# Nanobody design against a DUF971 domain

A lone tryptophan is the only helical residue in an otherwise strand-and-loop site on this target, a DUF971 domain-containing protein from the Terrabacteria group. All structures and binding outcomes here are computed, and no experiment supports them.

Target: MKGSSRPVAFDARDRTTAVDLRRVGDKALEVDWKDGSTSVIGLWLIRVSCGCAVCCNELTGEPLLDPDTVPLDIRANRIAPVGNYAITFEWSDGHDTGIYPWELIRELAD

Starting nanobody: QVQLQESGGGLVQAGGSLRLSCAASGSISGAWAIGWYRQAPGKEREFVAGINIFGRTNYADSVKGRFTISRDNAKNTVYLQMNSLKPEDTAVYYCAVEQRWSFGGGTYEPSAMDYWGQGTQVTVSS

Co-folded model of the target and the binder:
């Protein structure tokens, strides 16, 4: 009878399930994931990746936001969860309509 | 808008225990953070214990190992179990909710809290 030495498999959703969120200075976030990993993501990168109707063509999905118009020192004023699947930001440029799924946040960090 | 009501305070002898409850009138399941604070006469309100939306807890050094924060989202209630009480724990205890995270503020700073309860008196006699 052979003993099992297989690693415990994580649920694929563990890669994109946040278990903590912290500020890194005033321009980045640190996310701990359920799979045991940690990501650091700049706020500018999150902001320019906004998928809302102002920032993307709702019919084609093509970006409407020019990243060069977003200040490199963009900051977040307030951050809030959207259900258990995403976060939203009140940005220092006044933009507040973006919803950022945790899958997107993880993708941007990789 | 969230209204918060604390209960469970009272008079207890040193070494005793109390369990405080904070009932919310609106949903707190989506709140960024929930905290317990206390204020003794003539002193500033100070952080006691907090729990964030992810379930991570934080405690003031003076209460670590004696106090435990927990929440029951189905009952829309947050608890503070206070064990091994000391006379210096005597204060009015408040619960507070940070609905949206204020990114530039300090963690659990009173100024970051959006809603406050009315407070409940805890008195620990020697």
């Amino acid at each position: 009878m052979k003993g099992s030495s297989r690693p415990v498999a994580f649920d694929a959703r563990d890669r994109t399930t946040a278990v903590d969120l912290r500020r890194v200075g005033d321009k980045a976030l640190e996310v701990d994931w359920k799979d045991g990993s940690t990501s650091v993501i700049g706020l500018w990168l999150i902001r320019v990746s906004c998928g809302c109707a102002v920032c993307c063509n709702e019919l084609t999905g093509e970006p409407l936001l020019d990243p060069d118009t977003v200040p490199l020192d963009i900051r977040a004023n307030r951050i809030a969860p959207v259900g258990n699947y995403a976060i939203t930001f009140e940005w220092s440029d006044g933009h507040d309509t973006g919803i950022y799924p945790w899958e997107l946040i993880r993708e941007l960090a990789d | 808008q969230v209204q918060l009501q604390e209960s469970g305070g009272g008079l207890v002898q040193a070494g005793g225990s109390l369990r405080l409850s904070c009932a919310a009138s609106g949903s707190i399941s989506g709140a960024w953070a929930i905290g317990w604070y206390r204020q003794a006469p003539g002193k500033e309100r100070e952080f006691v214990a907090g729990i964030n939306i992810f379930g991570r807890t934080n405690y003031a050094d003076s209460v670590k190992g004696r106090f435990t924060i927990s929440r029951d989202n189905a009952k829309n209630t947050v608890y503070l179990q206070m064990n091994s009480l000391k006379p210096e724990d005597t204060a009015v205890y408040y619960c507070a909710v940070e609905q949206r995270w204020s990114f530039g503020g300090g963690t659990y700073e009173p100024s970051a809290m959006d809603y406050w309860g009315q407070g409940t008196q805890v008195t620990v006699s020697s």

Numbering is sequential along each chain, with no antibody scheme. Every replacement is in the binder, and each mutant is made from and compared with the current lead, initially the starting nanobody.

## 1. R56Y, R100D, F103D, G104Y

Due to R56Y, R100D, F103D and G104Y, the predicted interaction is undermined. In CDR2, Y56 meets target V19 but loses arginine's salt bridge to D20. In CDR3, the bridge from position 100 to target E90 disappears, as does the phenylalanine's fit against L29, L43 and I79. All three new CDR3 residues lack stable contacts and the binder moves, so no single replacement can be blamed.

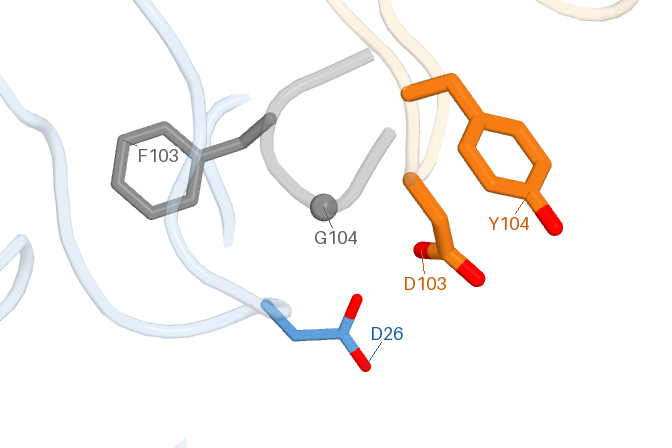
F103D and G104Y near target D26, with the old binder overlaid on the new pose; old side chains are gray, new ones orange and target residues blue. These views use one predicted model apiece and draw its polar contacts as dashes; the text follows the consensus of the predictions, so the two can differ.

## 2. G30W

Regarding the target, the G30W mutant is a worse predicted binder than the current lead. G30 in CDR1 only grazes target P81, and with tryptophan no reliable placement emerges. The large ring may be hard to accommodate here.

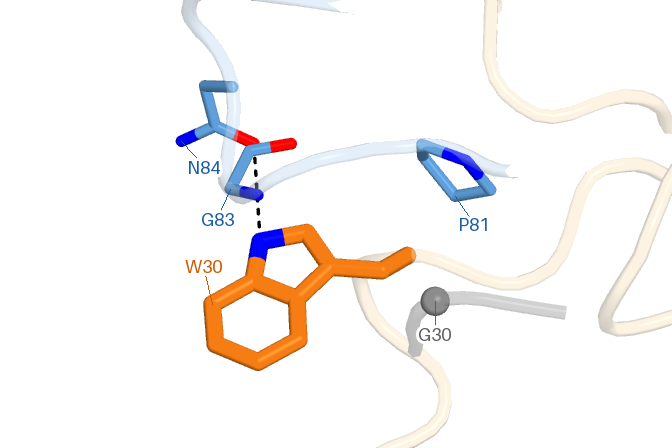
G30W with target P81, G83 and N84.

## 3. G30N

Note: G30N is expected to strengthen the complex with the target. Asparagine brushes target P81 just as glycine does, so the contacts do not explain the gain. This mutant becomes the current lead.

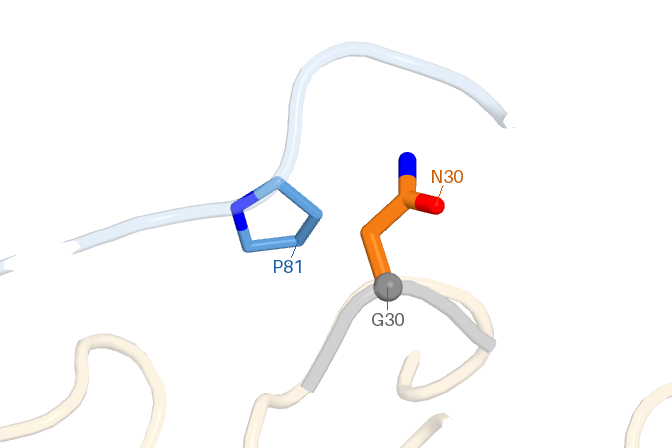
G30N beside target P81.

## 4. N30P, W101Y, F103I, G104I

With N30P, W101Y, F103I and G104I, the modelled interaction is weakened. P30 rests against target P81, and binder W32 and N52 gain hydrogen bonds as the nanobody repositions. However, Y101 keeps only R23 and I79 of the tryptophan's target partners, I103 merely skims R23, and I104 holds nothing. The reduced CDR3 packing probably outweighs the gains.

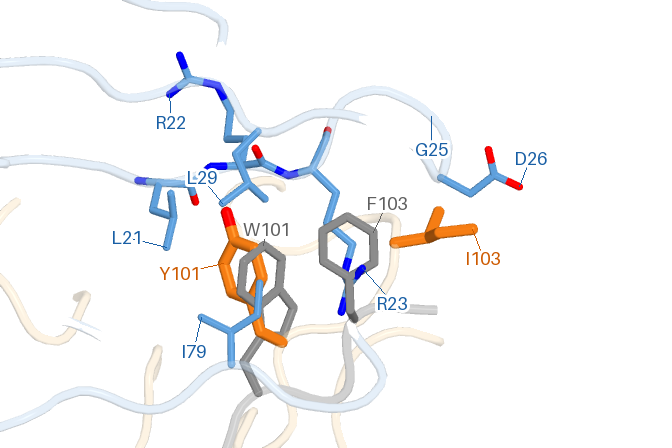
W101Y and F103I among target L21, R23, L29 and I79.

## 5. F54P

The F54P mutant is predicted to bind far worse than the current lead. F54 in CDR2 lies along target A18 through L21, whereas the proline version cannot be placed with confidence. Proline removes the aromatic face and may also distort the loop.

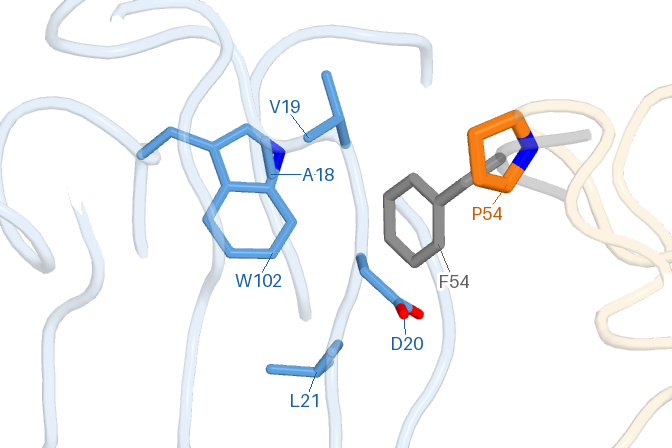
F54P overlaid on the earlier pose, with target A18 through L21 and W102.

## 6. F54L, R56T, W101L, F103L

Note: F54L, R56T, W101L and F103L together are expected to weaken the complex. L54 loses target A18 and V19, while T56 trades the D20 salt bridge for a hydrogen bond to the V19 backbone. In the altered pose, L101 packs against only target I79, and L103 moves to D26 and R75. The leucines seem to cover less than the rings they replace.

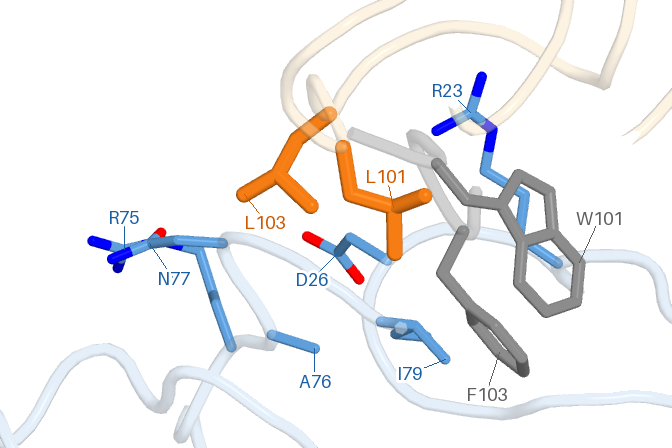
F103L and W101L near target D26, R75, N77 and I79, with the old binder overlaid on the new pose.

## 7. I53V, R100P, G105P

Due to I53V, R100P and G105P, the predicted interaction is reinforced. V53 keeps the contact with target P81, and both prolines touch the target only lightly. Losing R100 removes a salt bridge to target E90 but also a like charge near R78.

Binder W101 leaves target L21, R22 and R23 and now lies against R78, A80 and T88. Binder W32 gains a hydrogen bond to the target's I79 backbone, and N52 bonds to the V19 backbone and D20. The prolines may favor this arrangement by stiffening CDR3, though no replacement is isolated. All three carry forward.

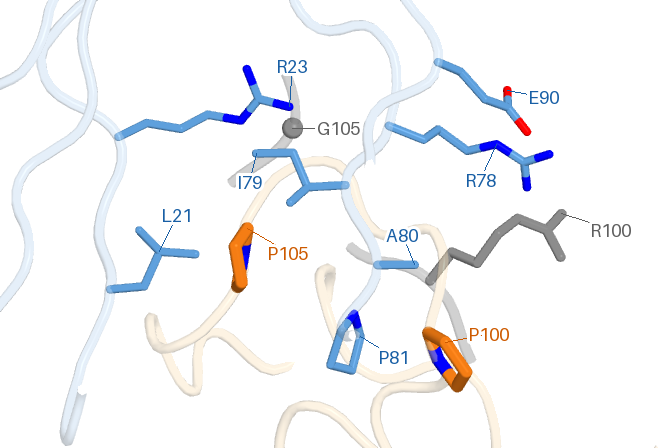
R100P and G105P with target R23, R78, I79, A80 and E90.

## 8. P100Y

The P100Y mutant is a far worse predicted binder than the current lead. Tyrosine settles against target R78, while binder W101 gives up R78, A80 and T88 and returns to L21 through R23. This suggests that proline matters mainly for how it positions its neighbor.

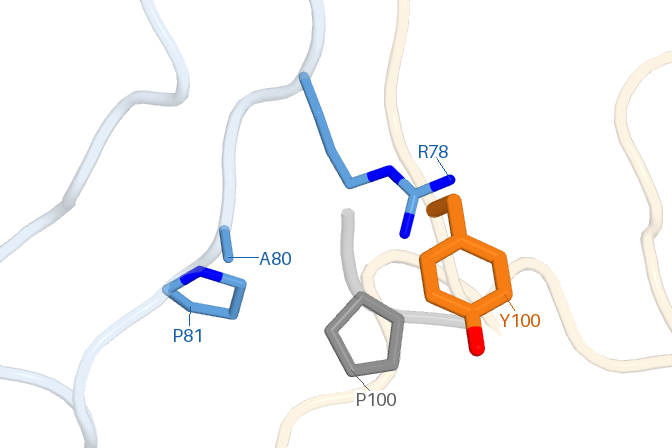
P100Y with target R78, A80 and P81.

## 9. F54Y

Note: F54Y is expected to strengthen the complex. Tyrosine keeps the ring against target A18 and V19 but loses contact with D20 and W102. No new hydrogen bond appears, leaving the gain unexplained. Y54 joins the current lead.

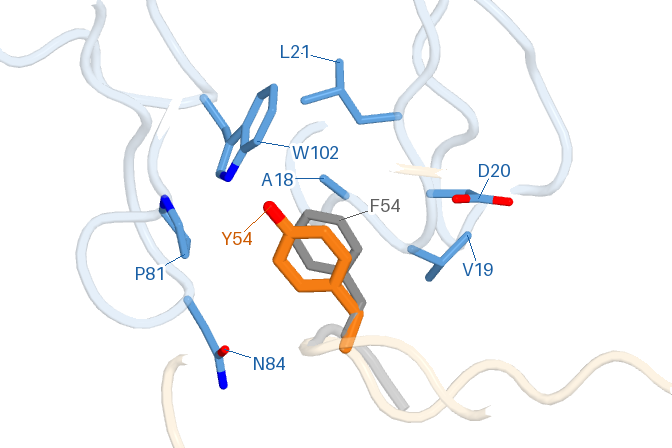
F54Y with target A18, V19, D20 and W102.

## 10. W32L, W101L, G104W

Due to W32L, W101L and G104W, the predicted interaction is severely undermined, with no dependable pose. In the current lead, binder W32 covers target L21, I79 through P81 and I87, and W101 spans R78, A80 and T88 through E90. Leucine is probably too small for these surfaces, although added bulk at 104, which had only grazed target R23, may contribute.

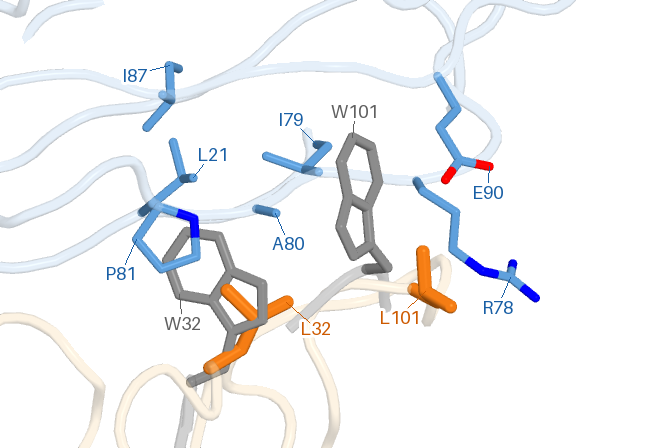
W101L and W32L with target L21, I79, A80, I87 and E90.

## 11. V53F, Y54A, R56D, W101Q

The mutant carrying V53F, Y54A, R56D and W101Q is expected to bind far worse than the current lead, and its placement is uncertain. It enlarges the residue against target P81, removes two contacting rings, and puts an acid where R56 pairs with target D20 and D32. Charge repulsion and lost packing are both plausible causes.

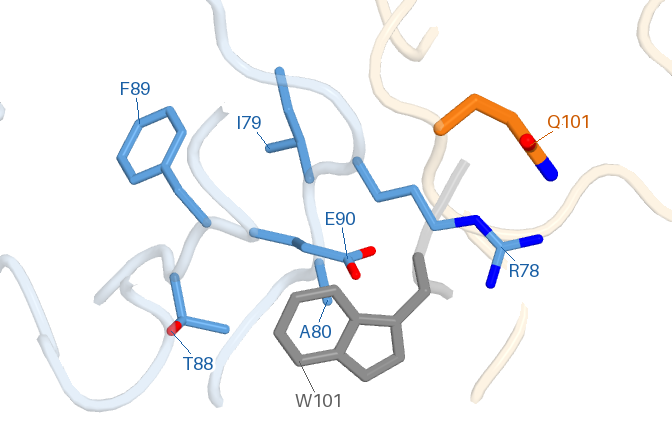
W101Q overlaid on the earlier pose, with target R78, A80, T88 and E90.

## 12. W32Y

Note: W32Y is expected to weaken the complex greatly. Tyrosine hydrogen-bonds to target D20 and the L21 backbone, but abandons I79 through P81 and I87, including the bond to the I79 backbone. New polar contacts apparently cannot make up for the indole's broad hydrophobic fit.

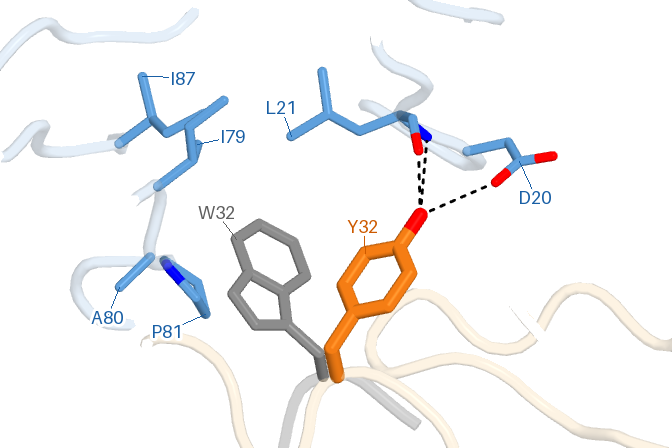
W32Y with target D20, L21, I79, P81 and I87.

## 13. N52R, V53T, S102F

With N52R, V53T and S102F, the modelled interaction is badly undermined, and no convincing pose remains. N52 had bonded to target V19 and D20, V53 had touched P81, and binder S102 had paired with I79 backbone to backbone. Larger residues at 52 and 102 may crowd these close approaches, but their effects cannot be separated from that of the more polar T53.

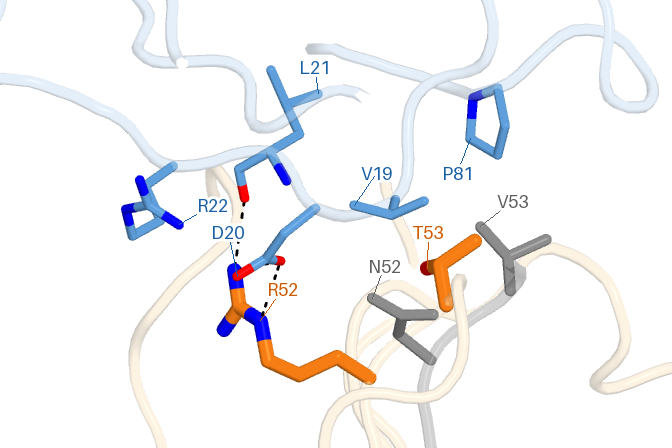
N52R and V53T with target V19, D20 and P81.

## 14. R56W

Regarding the target, the R56W mutant is a far worse predicted binder than the current lead, with no trustworthy placement. Tryptophan cannot form arginine's salt bridges to target D20 and D32, and its bulk may also interfere.

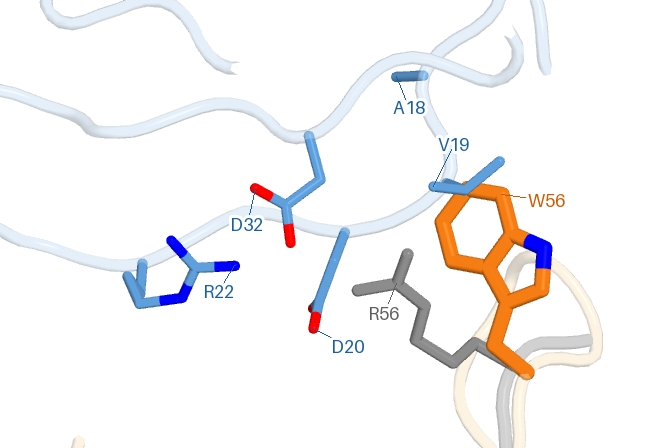
R56W overlaid on the earlier pose, with target D20, R22 and D32.

## 15. R56G

Note: R56G is expected to weaken the complex sharply. Glycine loses both salt bridges and makes no lasting target contact. Since large and small neutral residues both cost so much, arginine's charge and reach probably matter, despite nearby target R22.

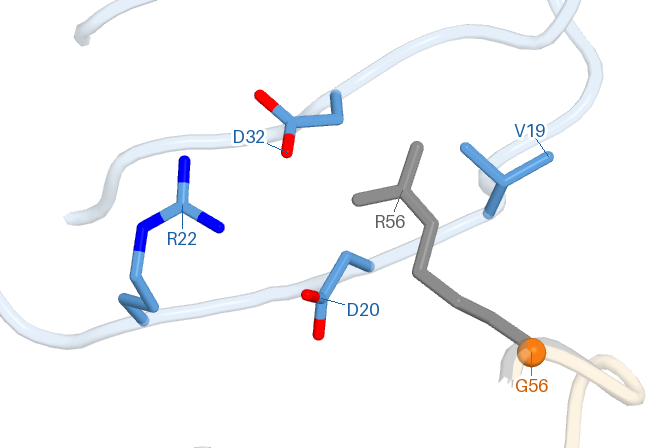
R56G with target V19, D20, R22 and D32.

## 16. Y54N

Due to Y54N, the predicted interaction is severely undermined. Tyrosine's contacts with target A18 and V19 give way to an unresolved pose. Asparagine offers polarity without a ring, which suggests that aromatic surface is what counts here.

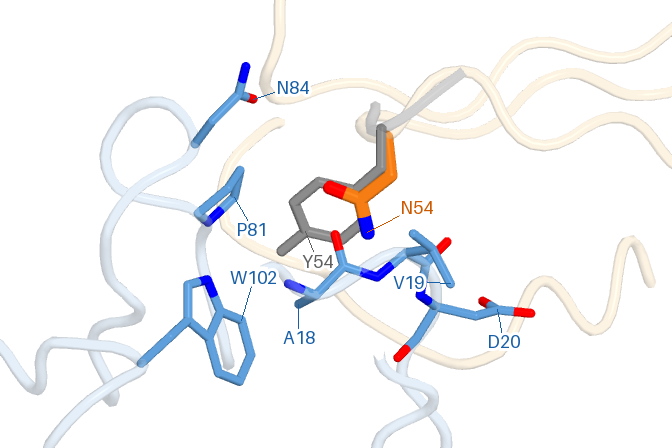
Y54N overlaid on the earlier pose, with target A18, V19 and W102.

## 17. Y54F, N58Y, Q99G, G104R

The mutant with Y54F, N58Y, Q99G and G104R is a better predicted binder than the current lead. F54 regains target D20 and W102, and Y58 adds a hydrogen bond to D20 where asparagine made no stable contact. R104 lies against target R23 despite their like charges, while position 99 stays off the target. All four are kept, though none can be credited alone.

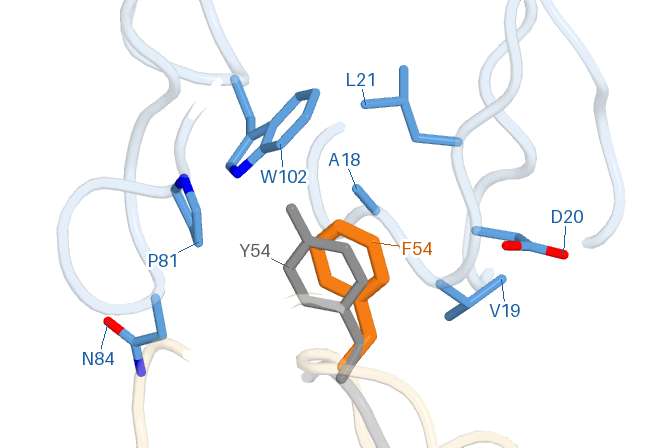
Y54F with target A18, V19, D20 and W102.

## The resulting design

Mutant 17 is the best overall, with a confidently modelled interface and far better predicted binding than the start. It carries G30N, I53V, N58Y, Q99G, R100P, G104R and G105P.

Final nanobody: QVQLQESGGGLVQAGGSLRLSCAASGSISNAWAIGWYRQAPGKEREFVAGINVFGRTYYADSVKGRFTISRDNAKNTVYLQMNSLKPEDTAVYYCAVEGPWSFRPGTYEPSAMDYWGQGTQVTVSS

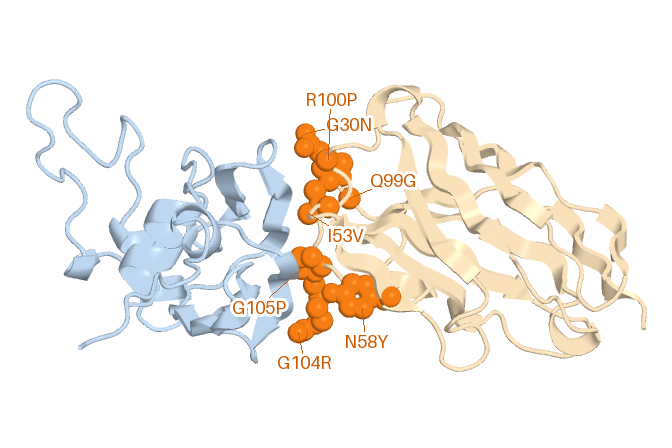
The final complex, with the target pale blue, the binder pale orange and side chains changed from the start as orange spheres.

## What this target wants

The predictions favor tryptophan at binder position 32, covering target L21, I79 through P81 and I87. They also favor tryptophan at 101, across target R78 through A80 and T88 through E90, although it is only ever replaced alongside other residues. Proline at 100 appears to support that placement, while binder S102 pairs with the target's I79 backbone and F103 holds R23.

In CDR2, the predictions favor phenylalanine or tyrosine at 54 over target A18 and V19, and arginine at 56 bridging target D20 and D32. Binder N52 and Y58 add hydrogen bonds to D20, and a modest hydrophobe at 53 meets target P81.

They argue against shrinking either tryptophan, removing the ring at 54 or the positive charge at 56, and placing tryptophan at 30 or tyrosine at 100.